The target is a Pedobacter sp. protein containing a lysidine-tRNA(Ile) synthetase C-terminal domain: MINRDYLVIVDKNNDGISNQFIHPSTKSVFFGKDEFALSFSTEIKFEANQNKAFVNADKLIFPLILRNWQNGDKFIPLGMRQPKKVSDFFIDEKVPLHLKASTAILINGNGDIIWIAGMRQDNRYKLTTATKKVAIFELKKK

The starting binder is a nanobody: QVQLVETGGGLVQPGGSLRLSCTASGFTGSILEMTWYRQAPGKQRELVAVIQTIYGGINYTDSVRGRFTISRDNTKNMVYLQMNSLKPEDTAVYYCNVEDLGSWGQGTQVTVSS

Structure prediction before any mutation:
């Protein structure tokens, strides 16, 4: 639908990094100097890699939004069942202050957080044996 | 078709230990997540511990962290909960589950009482 340069480069936020939109045909986008790649698989697969998210694509509502976190953002960390503020998650994980401001989050079309990039997936998008399609997001730090 | 059987409950004094076991049968393939929940009388069922194949993740509710340990035996589709330093507030029926299926076993009663 949209593959024009100005739609990839939206308004900059306060941190100088513009929000990015991800469509089903998107192969990769840049968020600041980092590259985020998207691929799919019909086979349930995963690997232990903090820079990759293996997400139930059956629950994705495109377009997705890639943006910096904001105060008040909440998600359900993978393996938990209750919402947690992203700010509290940073405290619990002892994330350095300078990394908090640059942390990207991946947002589903319905407003749910899917992934705190490079850190933790949201539990609502975990893979199960019932998953038909896997979306694989990769953070490639530059 | 998935059947969950919990065992290992019992009566124990405060400070004591118990080891719960759960067998999951009727699965065709690798189980990606196993959980323990508990339900005290008149209360809602609450999460206790999670062990996930994906991402190597183990998580606990705050009230049991450091006292309870979840583990699994993939060759037997079993999950365990080692409960140490038990407190009266741990009294509940304990249930296991697999990938948050909508069906439950009968559970196993844990009673911590002097």
């Amino acid at each position: 639908m949209i593959n024009r340069d100005y739609l990839v480069i939206v308004d900059k936020n306060n941190d100088g990094i513009s929000n990015q939109f991800i469509h089903p045909s998107t192969k990769s986008v840049f968020f600041g100097k980092d590259e985020f790649a998207l691929s799919f698989s019909t086979e349930i697969k995963f690997e232990a890699n903090q820079n990759k998210a293996f997400v139930n694509a059956d629950k994705l509502i495109f377009p997705l939004i890639l943006r910096n976190w904001q105060n008040g953002d909440k998600f359900i960390p993978l393996g938990m069942r209750q919402p947690k503020k992203v700010s509290d998650f940073f405290i619990d994980e002892k994330v350095p202050l300078h990394l908090k401001a640059s942390t990207a989050i991946l947002i589903n079309g319905n407003g749910d957080i899917i992934w705190i990039a490079g850190m933790r997936q949201d539990n609502r998008y975990k893979l199960t044996t019932a998953t038909k399609k896997v979306a694989i997001f990769e953070l490639k730090k530059k | 078709q998935v059947q969950l059987v919990e065992t290992g409950g019992g009566l124990v004094q405060p400070g004591g230990s118990l080891r719960l076991s759960c067998t999951a049968s009727g699965f065709t393939g690798s189980i990606l997540e196993m959980t323990w929940y508990r339900q005290a009388p008149g209360k809602q069922r609450e999460l206790v511990a999670v062990i996930q194949t994906i991402y190597g993740g183990i998580n606990y509710t705050d009230s049991v962290r450091g006292r309870f340990t979840i583990s699994r035996d993939n060759t037997k589709n079993m999950v365990y909960l080692q409960m140490n330093s038990l407190k009266p507030e741990d009294t509940a029926v304990y249930y296991c589950n697999v990938e948050d299926l909508g069906s439950w076993g009968q559970g196993t009663q844990v009673t911590v009482s002097s």

The site is mostly loops, with target Phe54 and Gln121 contributed by strands. Target Arg81 and Lys126 form a basic patch, met by binder Glu33 and Asp100. Target Phe46, Phe54, Leu78 and Leu127 offer hydrophobic surface to CDR2, while target Thr128 and Thr129 meet CDR1 and CDR3. Numbering runs sequentially along each chain and follows no antibody scheme.

All structures and binding outcomes here are computed, and none has been checked by experiment. Each candidate is made from the template, the best design so far, and edits always refer to binder residues.

The first candidate, Glu99Ser, is predicted to impair binding severely. Glu99 lies against target Thr128 and Thr129, hydrogen-bonding to both the backbone and side chain of the latter. Serine is probably too short to reach them, and the nanobody can no longer be placed reliably.

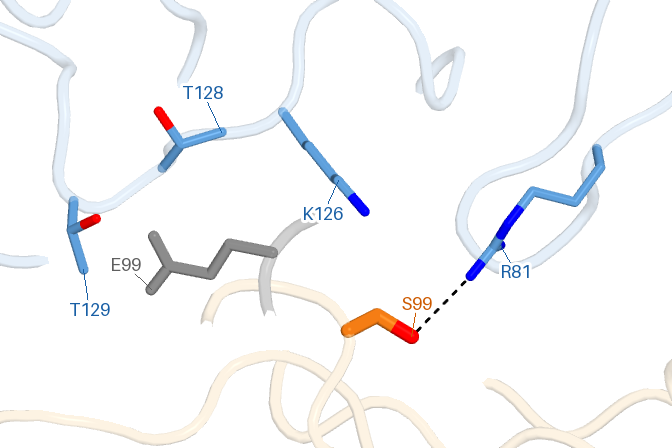
Glu99Ser near target Thr128 and Thr129, with the old side chain gray, the new one orange and target residues blue. Throughout, dashed lines are the polar contacts of just the one model drawn; some don't hold up in repeat predictions, and the text doesn't count them.

With Phe27Met/Tyr55Phe, computed binding goes down. Phe27 rests against target Thr129, while Tyr55 hydrogen-bonds to target Gln121 and the backbone of target Phe54. Losing the tyrosine hydroxyl is a plausible cause, but the new pose is uncertain and either edit could be responsible.

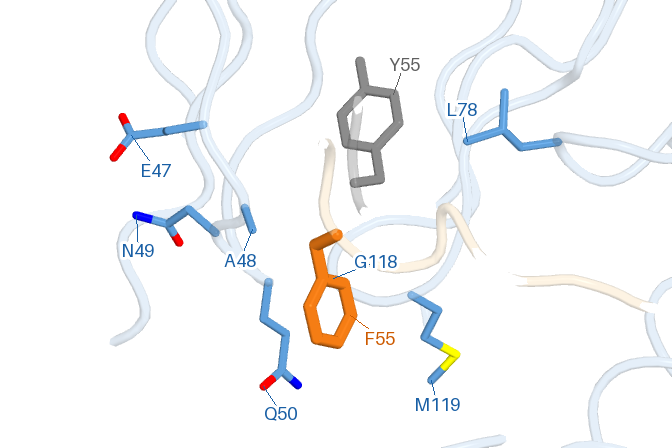
Tyr55Phe with target Glu47, Ala48 and Leu78.

Glu33Gln/Ile54Trp/Asp100Gln is expected to hurt badly. Both acids form salt bridges with target Arg81 and Lys126, which neutral amides cannot do. Tryptophan may also crowd target Phe46 and Leu127, where Ile54 sits, though there is no dependable pose to confirm it.

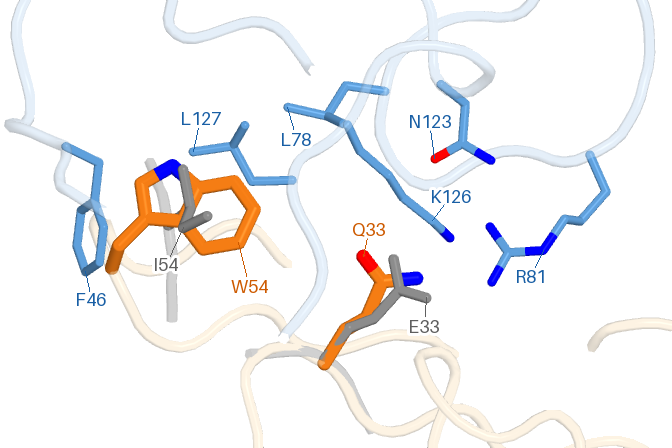
Ile54Trp and Glu33Gln laid onto the template pose, near target Phe46, Arg81 and Lys126.

Leu32Phe/Gln52Arg sharply reduces predicted binding. In the template, Leu32 touches target Leu127 and Thr128, and Gln52 touches target Leu78. The new contacts are unresolved, but a long, positive arginine may be unwelcome near the basic patch.

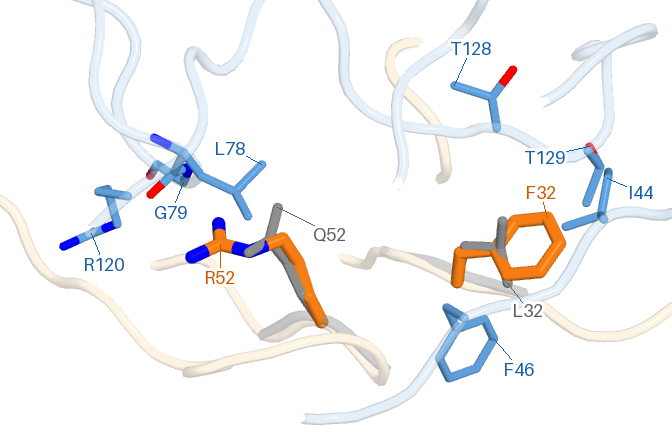
Leu32Phe and Gln52Arg on the template pose, with target Ile44, Leu78 and Thr128.

Val50Tyr/Tyr55Trp/Asn59Phe is predicted to be very damaging. Val50 and Asn59 only graze the target loop around Gly79, and Tyr55 fits against target Phe54, Leu78 and Gln121. Three larger aromatics may overfill this face, and no convincing complex emerges.

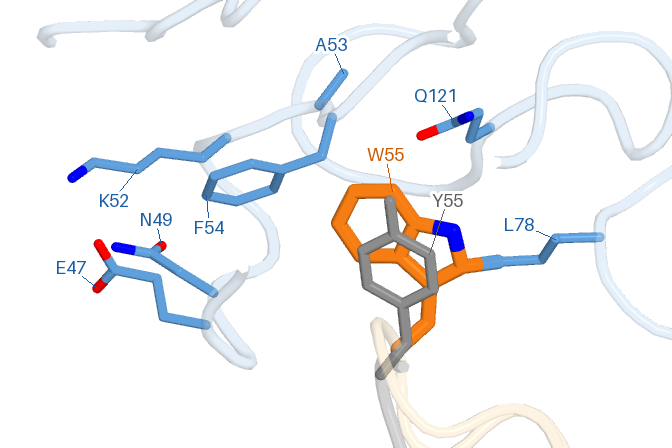
Tyr55Trp with target Phe54, Leu78 and Gln121.

For Glu33Trp/Tyr55Lys, computed binding falls steeply. The pair removes an acid from target Arg81 and Lys126 and a ring from target Phe54 and Leu78. Either loss could explain why the candidate finds no settled position.

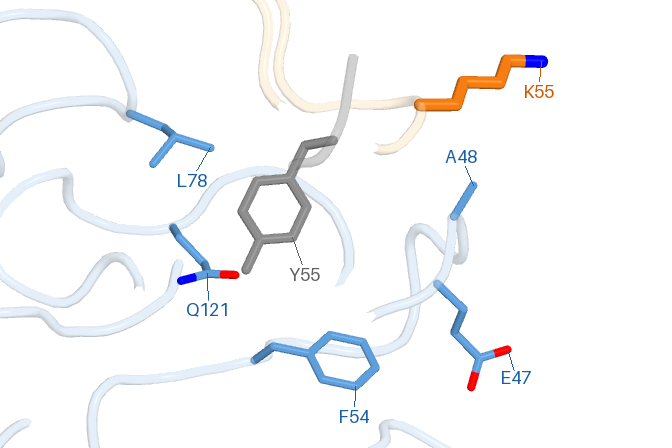
Tyr55Lys with target Glu47, Phe54 and Leu78.

Leu32Asn/Asp100Trp is predicted to impair binding greatly. A polar amide replaces the leucine against target Leu127, and a bulky neutral ring replaces an acid at the basic patch. Both look like chemical mismatches, although the resulting contacts cannot be assigned.

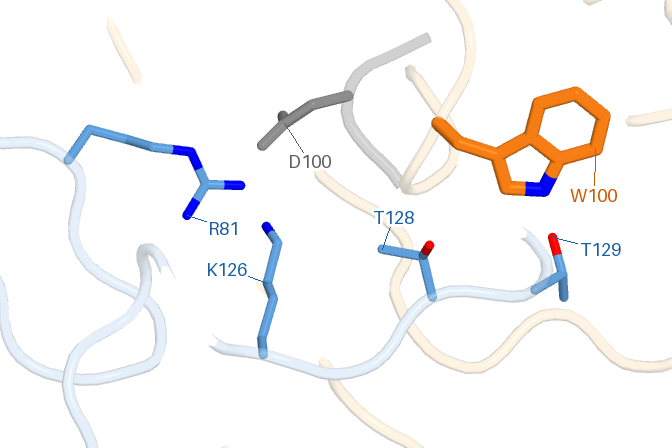
Asp100Trp on the template pose, beside target Arg81 and Lys126.

With Ser30Thr/Leu32Gln, predicted binding is much reduced. Ser30 only brushes target Thr129, so the likelier cause is putting polar glutamine where leucine meets target Leu127 and Thr128. Without a trustworthy pose, that remains an inference.

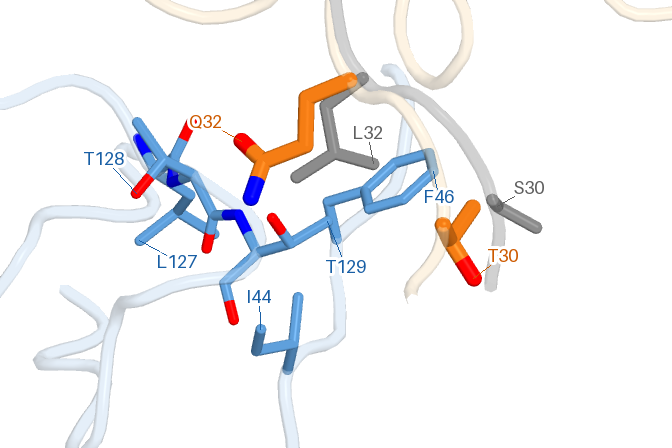
Leu32Gln and Ser30Thr on the template pose, near target Leu127, Thr128 and Thr129.

Ile54Val/Tyr55Arg/Asp100Asn is expected to hurt severely. It shortens the side chain against target Phe46 and Leu127, removes the tyrosine ring and neutralizes a partner of target Arg81 and Lys126. The binding mode becomes unclear, and the three effects cannot be separated.

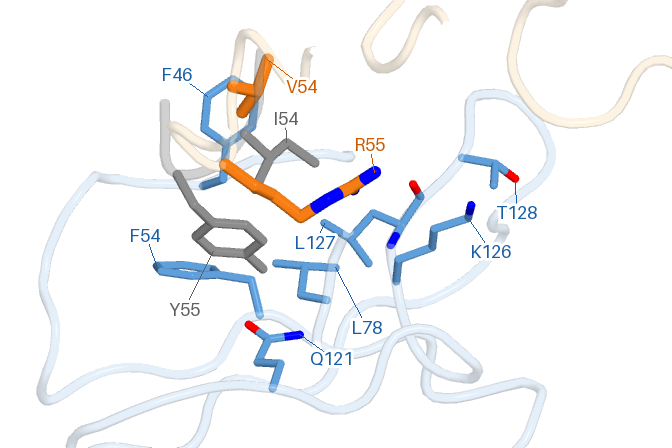
Tyr55Arg and Ile54Val on the template pose, with target Phe46, Phe54 and Leu127.

Computed binding drops a long way with Glu33Asp/Gln52Ala. Aspartate keeps the charge but may fall short of target Arg81 and Lys126, while alanine removes most of the side chain that meets target Leu78. The model is too uncertain to say which matters more.

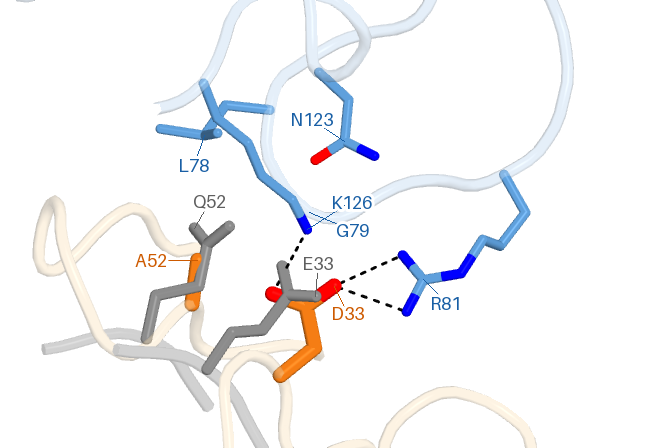
Glu33Asp and Gln52Ala with target Leu78, Arg81 and Lys126.

Leu32Phe/Ile54Leu is predicted to improve binding, and it becomes the template. Phe32 keeps the contacts with target Leu127 and Thr128 and extends to target Ile44 and Thr129. Leu54 meets target Phe46 and Leu127, as isoleucine does. The ring's wider coverage is the likelier source of the gain, which also suggests that arginine is the problem in Leu32Phe/Gln52Arg.

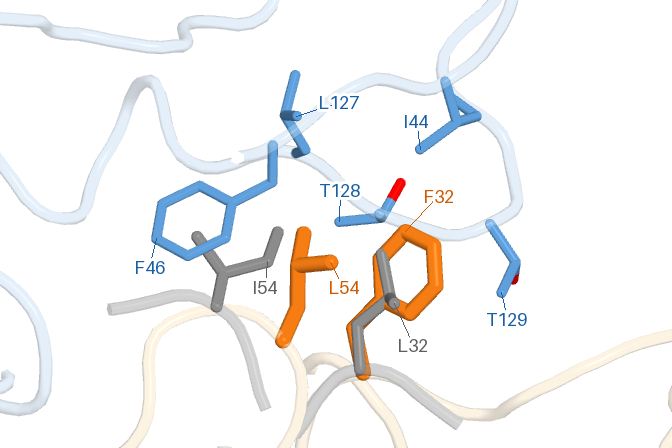
Leu32Phe and Ile54Leu with target Ile44, Phe46 and Leu127.

Gly56Arg/Gly57Ile is expected to help, and both edits are carried forward. Neither glycine has a steady contact, whereas Ile57 lies against target Leu78 and Arg56 skims target Ala48. Binder Val50 now meets target Gly79, and binder Gln52 hydrogen-bonds to that residue's backbone and to target Asn123. These gains apparently outweigh the loss of binder Tyr55's contacts with target Gln121 and binder Asp100's salt bridge to target Lys126.

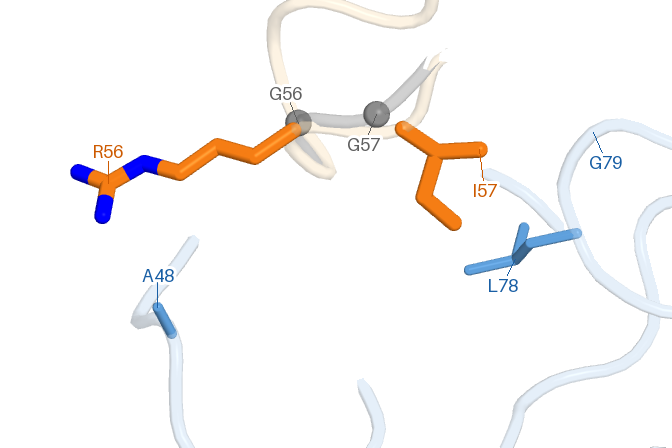
Gly57Ile and Gly56Arg with target Ala48, Leu78 and Gly79.

Ser30Phe/Leu54Pro/Tyr55Phe reduces predicted binding. Phe30 reaches target Phe46, but Pro54 gives up target Leu127, and Phe55 cannot make the tyrosine's hydrogen bonds to the backbones of target Phe54 and Leu127. Binder Gln52 also loses its bond to target Gly79. The added nonpolar contact seems not to repay these losses.

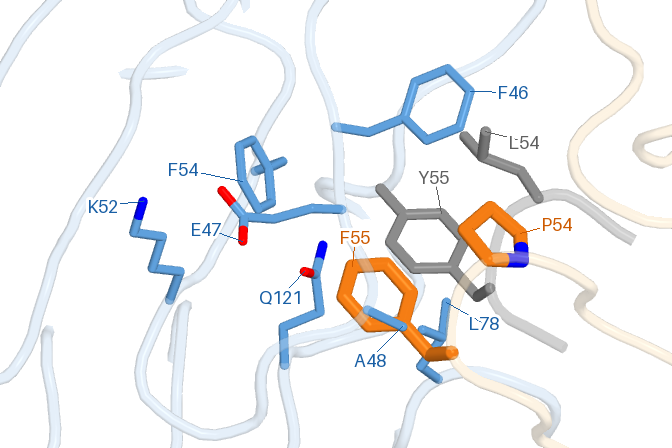
Tyr55Phe and Leu54Pro with target Phe46, Ala48, Phe54 and Leu78.

With Phe32Tyr/Gln52Asn/Gly102Glu, computed binding goes up, giving a new template. Tyr32 keeps target Ile44, Thr128 and Thr129 but leaves Leu127, Asn52 loses the glutamine's hydrogen bonds, and position 102 has no steady contact before or after. Elsewhere, binder Tyr55 regains target Gln121, binder Leu47 meets target Met80, and binder Glu99 slips off target Thr128. This mixed picture does not clearly explain the gain.

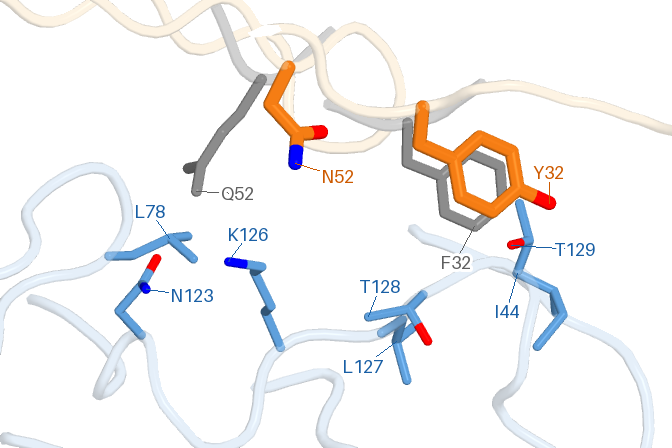
Phe32Tyr and Gln52Asn with target Ile44, Asn123 and Thr128.

Tyr32Leu/Glu99Leu is predicted to be highly damaging. Position 32 loses the ring that reaches target Ile44, and Leu99 cannot make the glutamate's hydrogen bonds to target Thr129. No reliable pose is found, and since the starting design docks with Leu32, suspicion falls mainly on position 99.

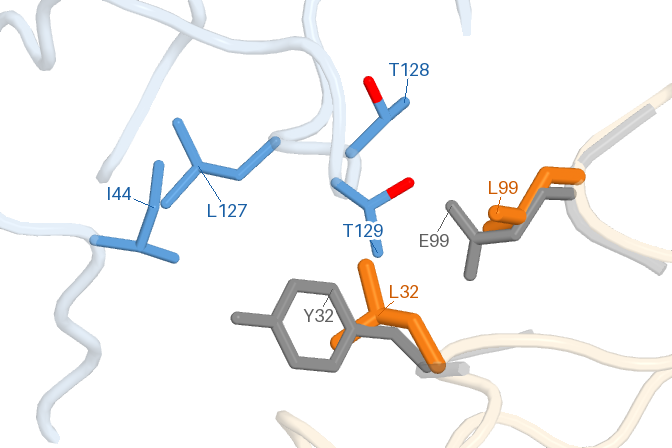
Tyr32Leu and Glu99Leu on the template pose, with target Ile44 and Thr129.

Thr35Arg/Glu99Gln lowers computed binding sharply. Thr35 lightly touches target Arg81, so arginine there may bring crowding and repulsion. Glutamine matches glutamate's length but may accept hydrogen bonds from target Thr129 less well. The pose is too doubtful to test either idea.

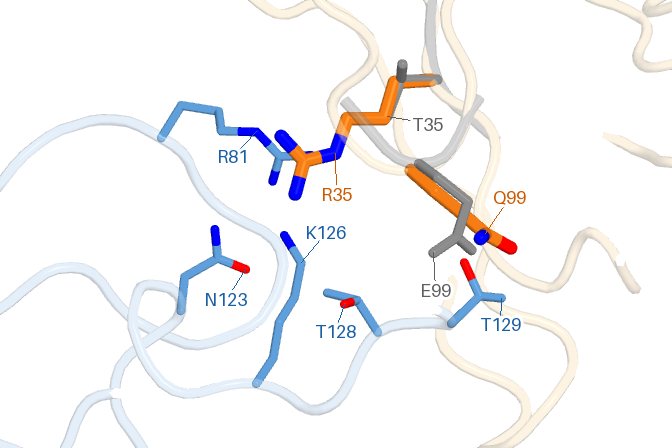
Glu99Gln and Thr35Arg on the template pose, with target Arg81 and Thr129.

Ser30Lys is predicted to be advantageous and joins the template. Where serine only brushes target Thr129, Lys30 makes a backbone hydrogen bond with it. The gain belongs to this single edit, perhaps because it alters how CDR1 sits, as no salt bridge to the lysine appears.

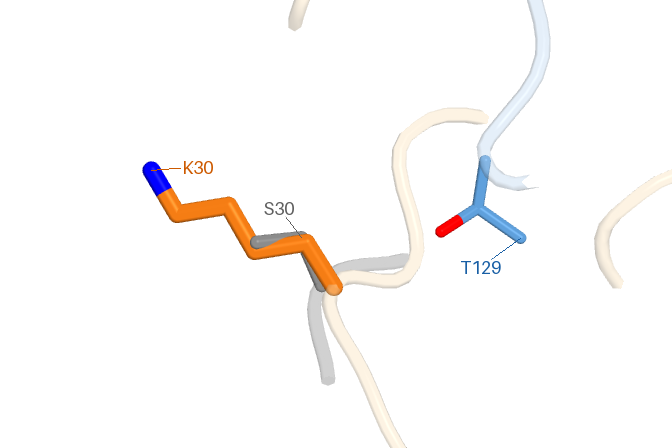
Ser30Lys beside target Thr129.

With Glu33Met/Asn59Asp, predicted binding is greatly reduced. Methionine cannot form the salt bridges to target Arg81 and Lys126, and aspartate lacks the amide donor that Asn59 probably offers to the backbone of target Gly79. Either could account for the poorly defined complex.

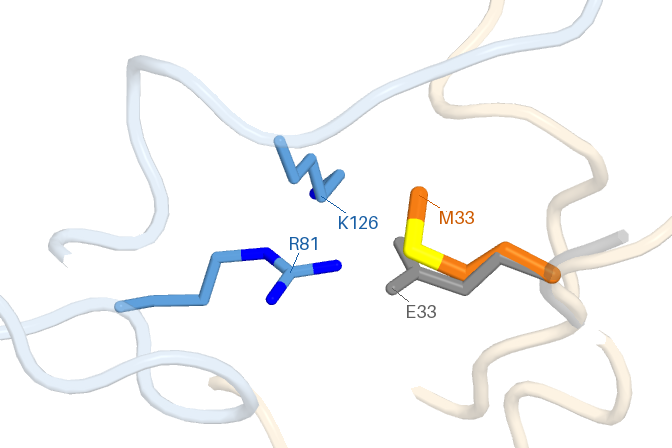
Glu33Met on the template pose, beside target Arg81 and Lys126.

The best design overall carries Ser30Lys/Leu32Tyr/Gln52Asn/Ile54Leu/Gly56Arg/Gly57Ile/Gly102Glu. Its interface is modelled with confidence, and its predicted binding is far better than that of the starting design.

Its sequence is: QVQLVETGGGLVQPGGSLRLSCTASGFTGKIYEMTWYRQAPGKQRELVAVINTLYRIINYTDSVRGRFTISRDNTKNMVYLQMNSLKPEDTAVYYCNVEDLESWGQGTQVTVSS

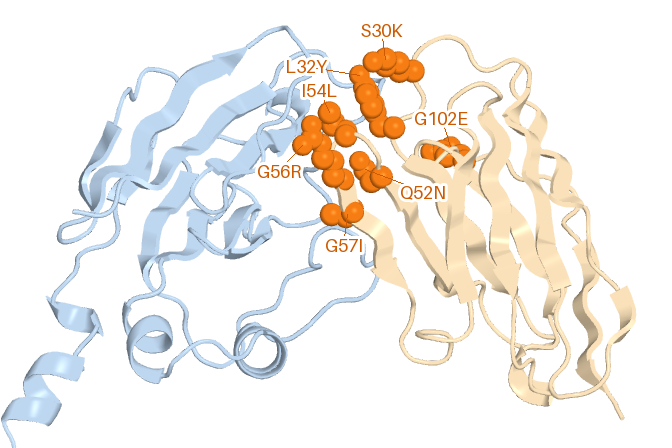
The final complex, with the target pale blue, the binder pale orange and side chains that differ from the start as orange spheres.

Against this target, the predictions favor acids at binder positions 33 and 100, facing target Arg81 and Lys126, with framework Tyr37 also hydrogen-bonding to that arginine. They favor glutamate at 99 for target Thr129, the one requirement isolated by a single edit. At 55 they favor tyrosine, whose ring covers hydrophobic surface while its hydroxyl can engage the target backbone and Gln121.

Around these anchors, the favored binder has an aromatic at 32 reaching target Ile44, leucine at 54 against target Phe46 and Leu127, and isoleucine at 57 against target Leu78. Lysine at 30 and asparagine at 59 add hydrogen bonds involving backbone.

The predictions argue against neutralizing or shortening the acids, replacing Tyr55, putting an amide at 32, placing arginine at 35 or 52, and loading CDR2 with larger aromatics, though most of these warnings rest on combined edits. The predicted gains come from keeping the charged and hydrogen-bonding anchors while extending contact around their edges.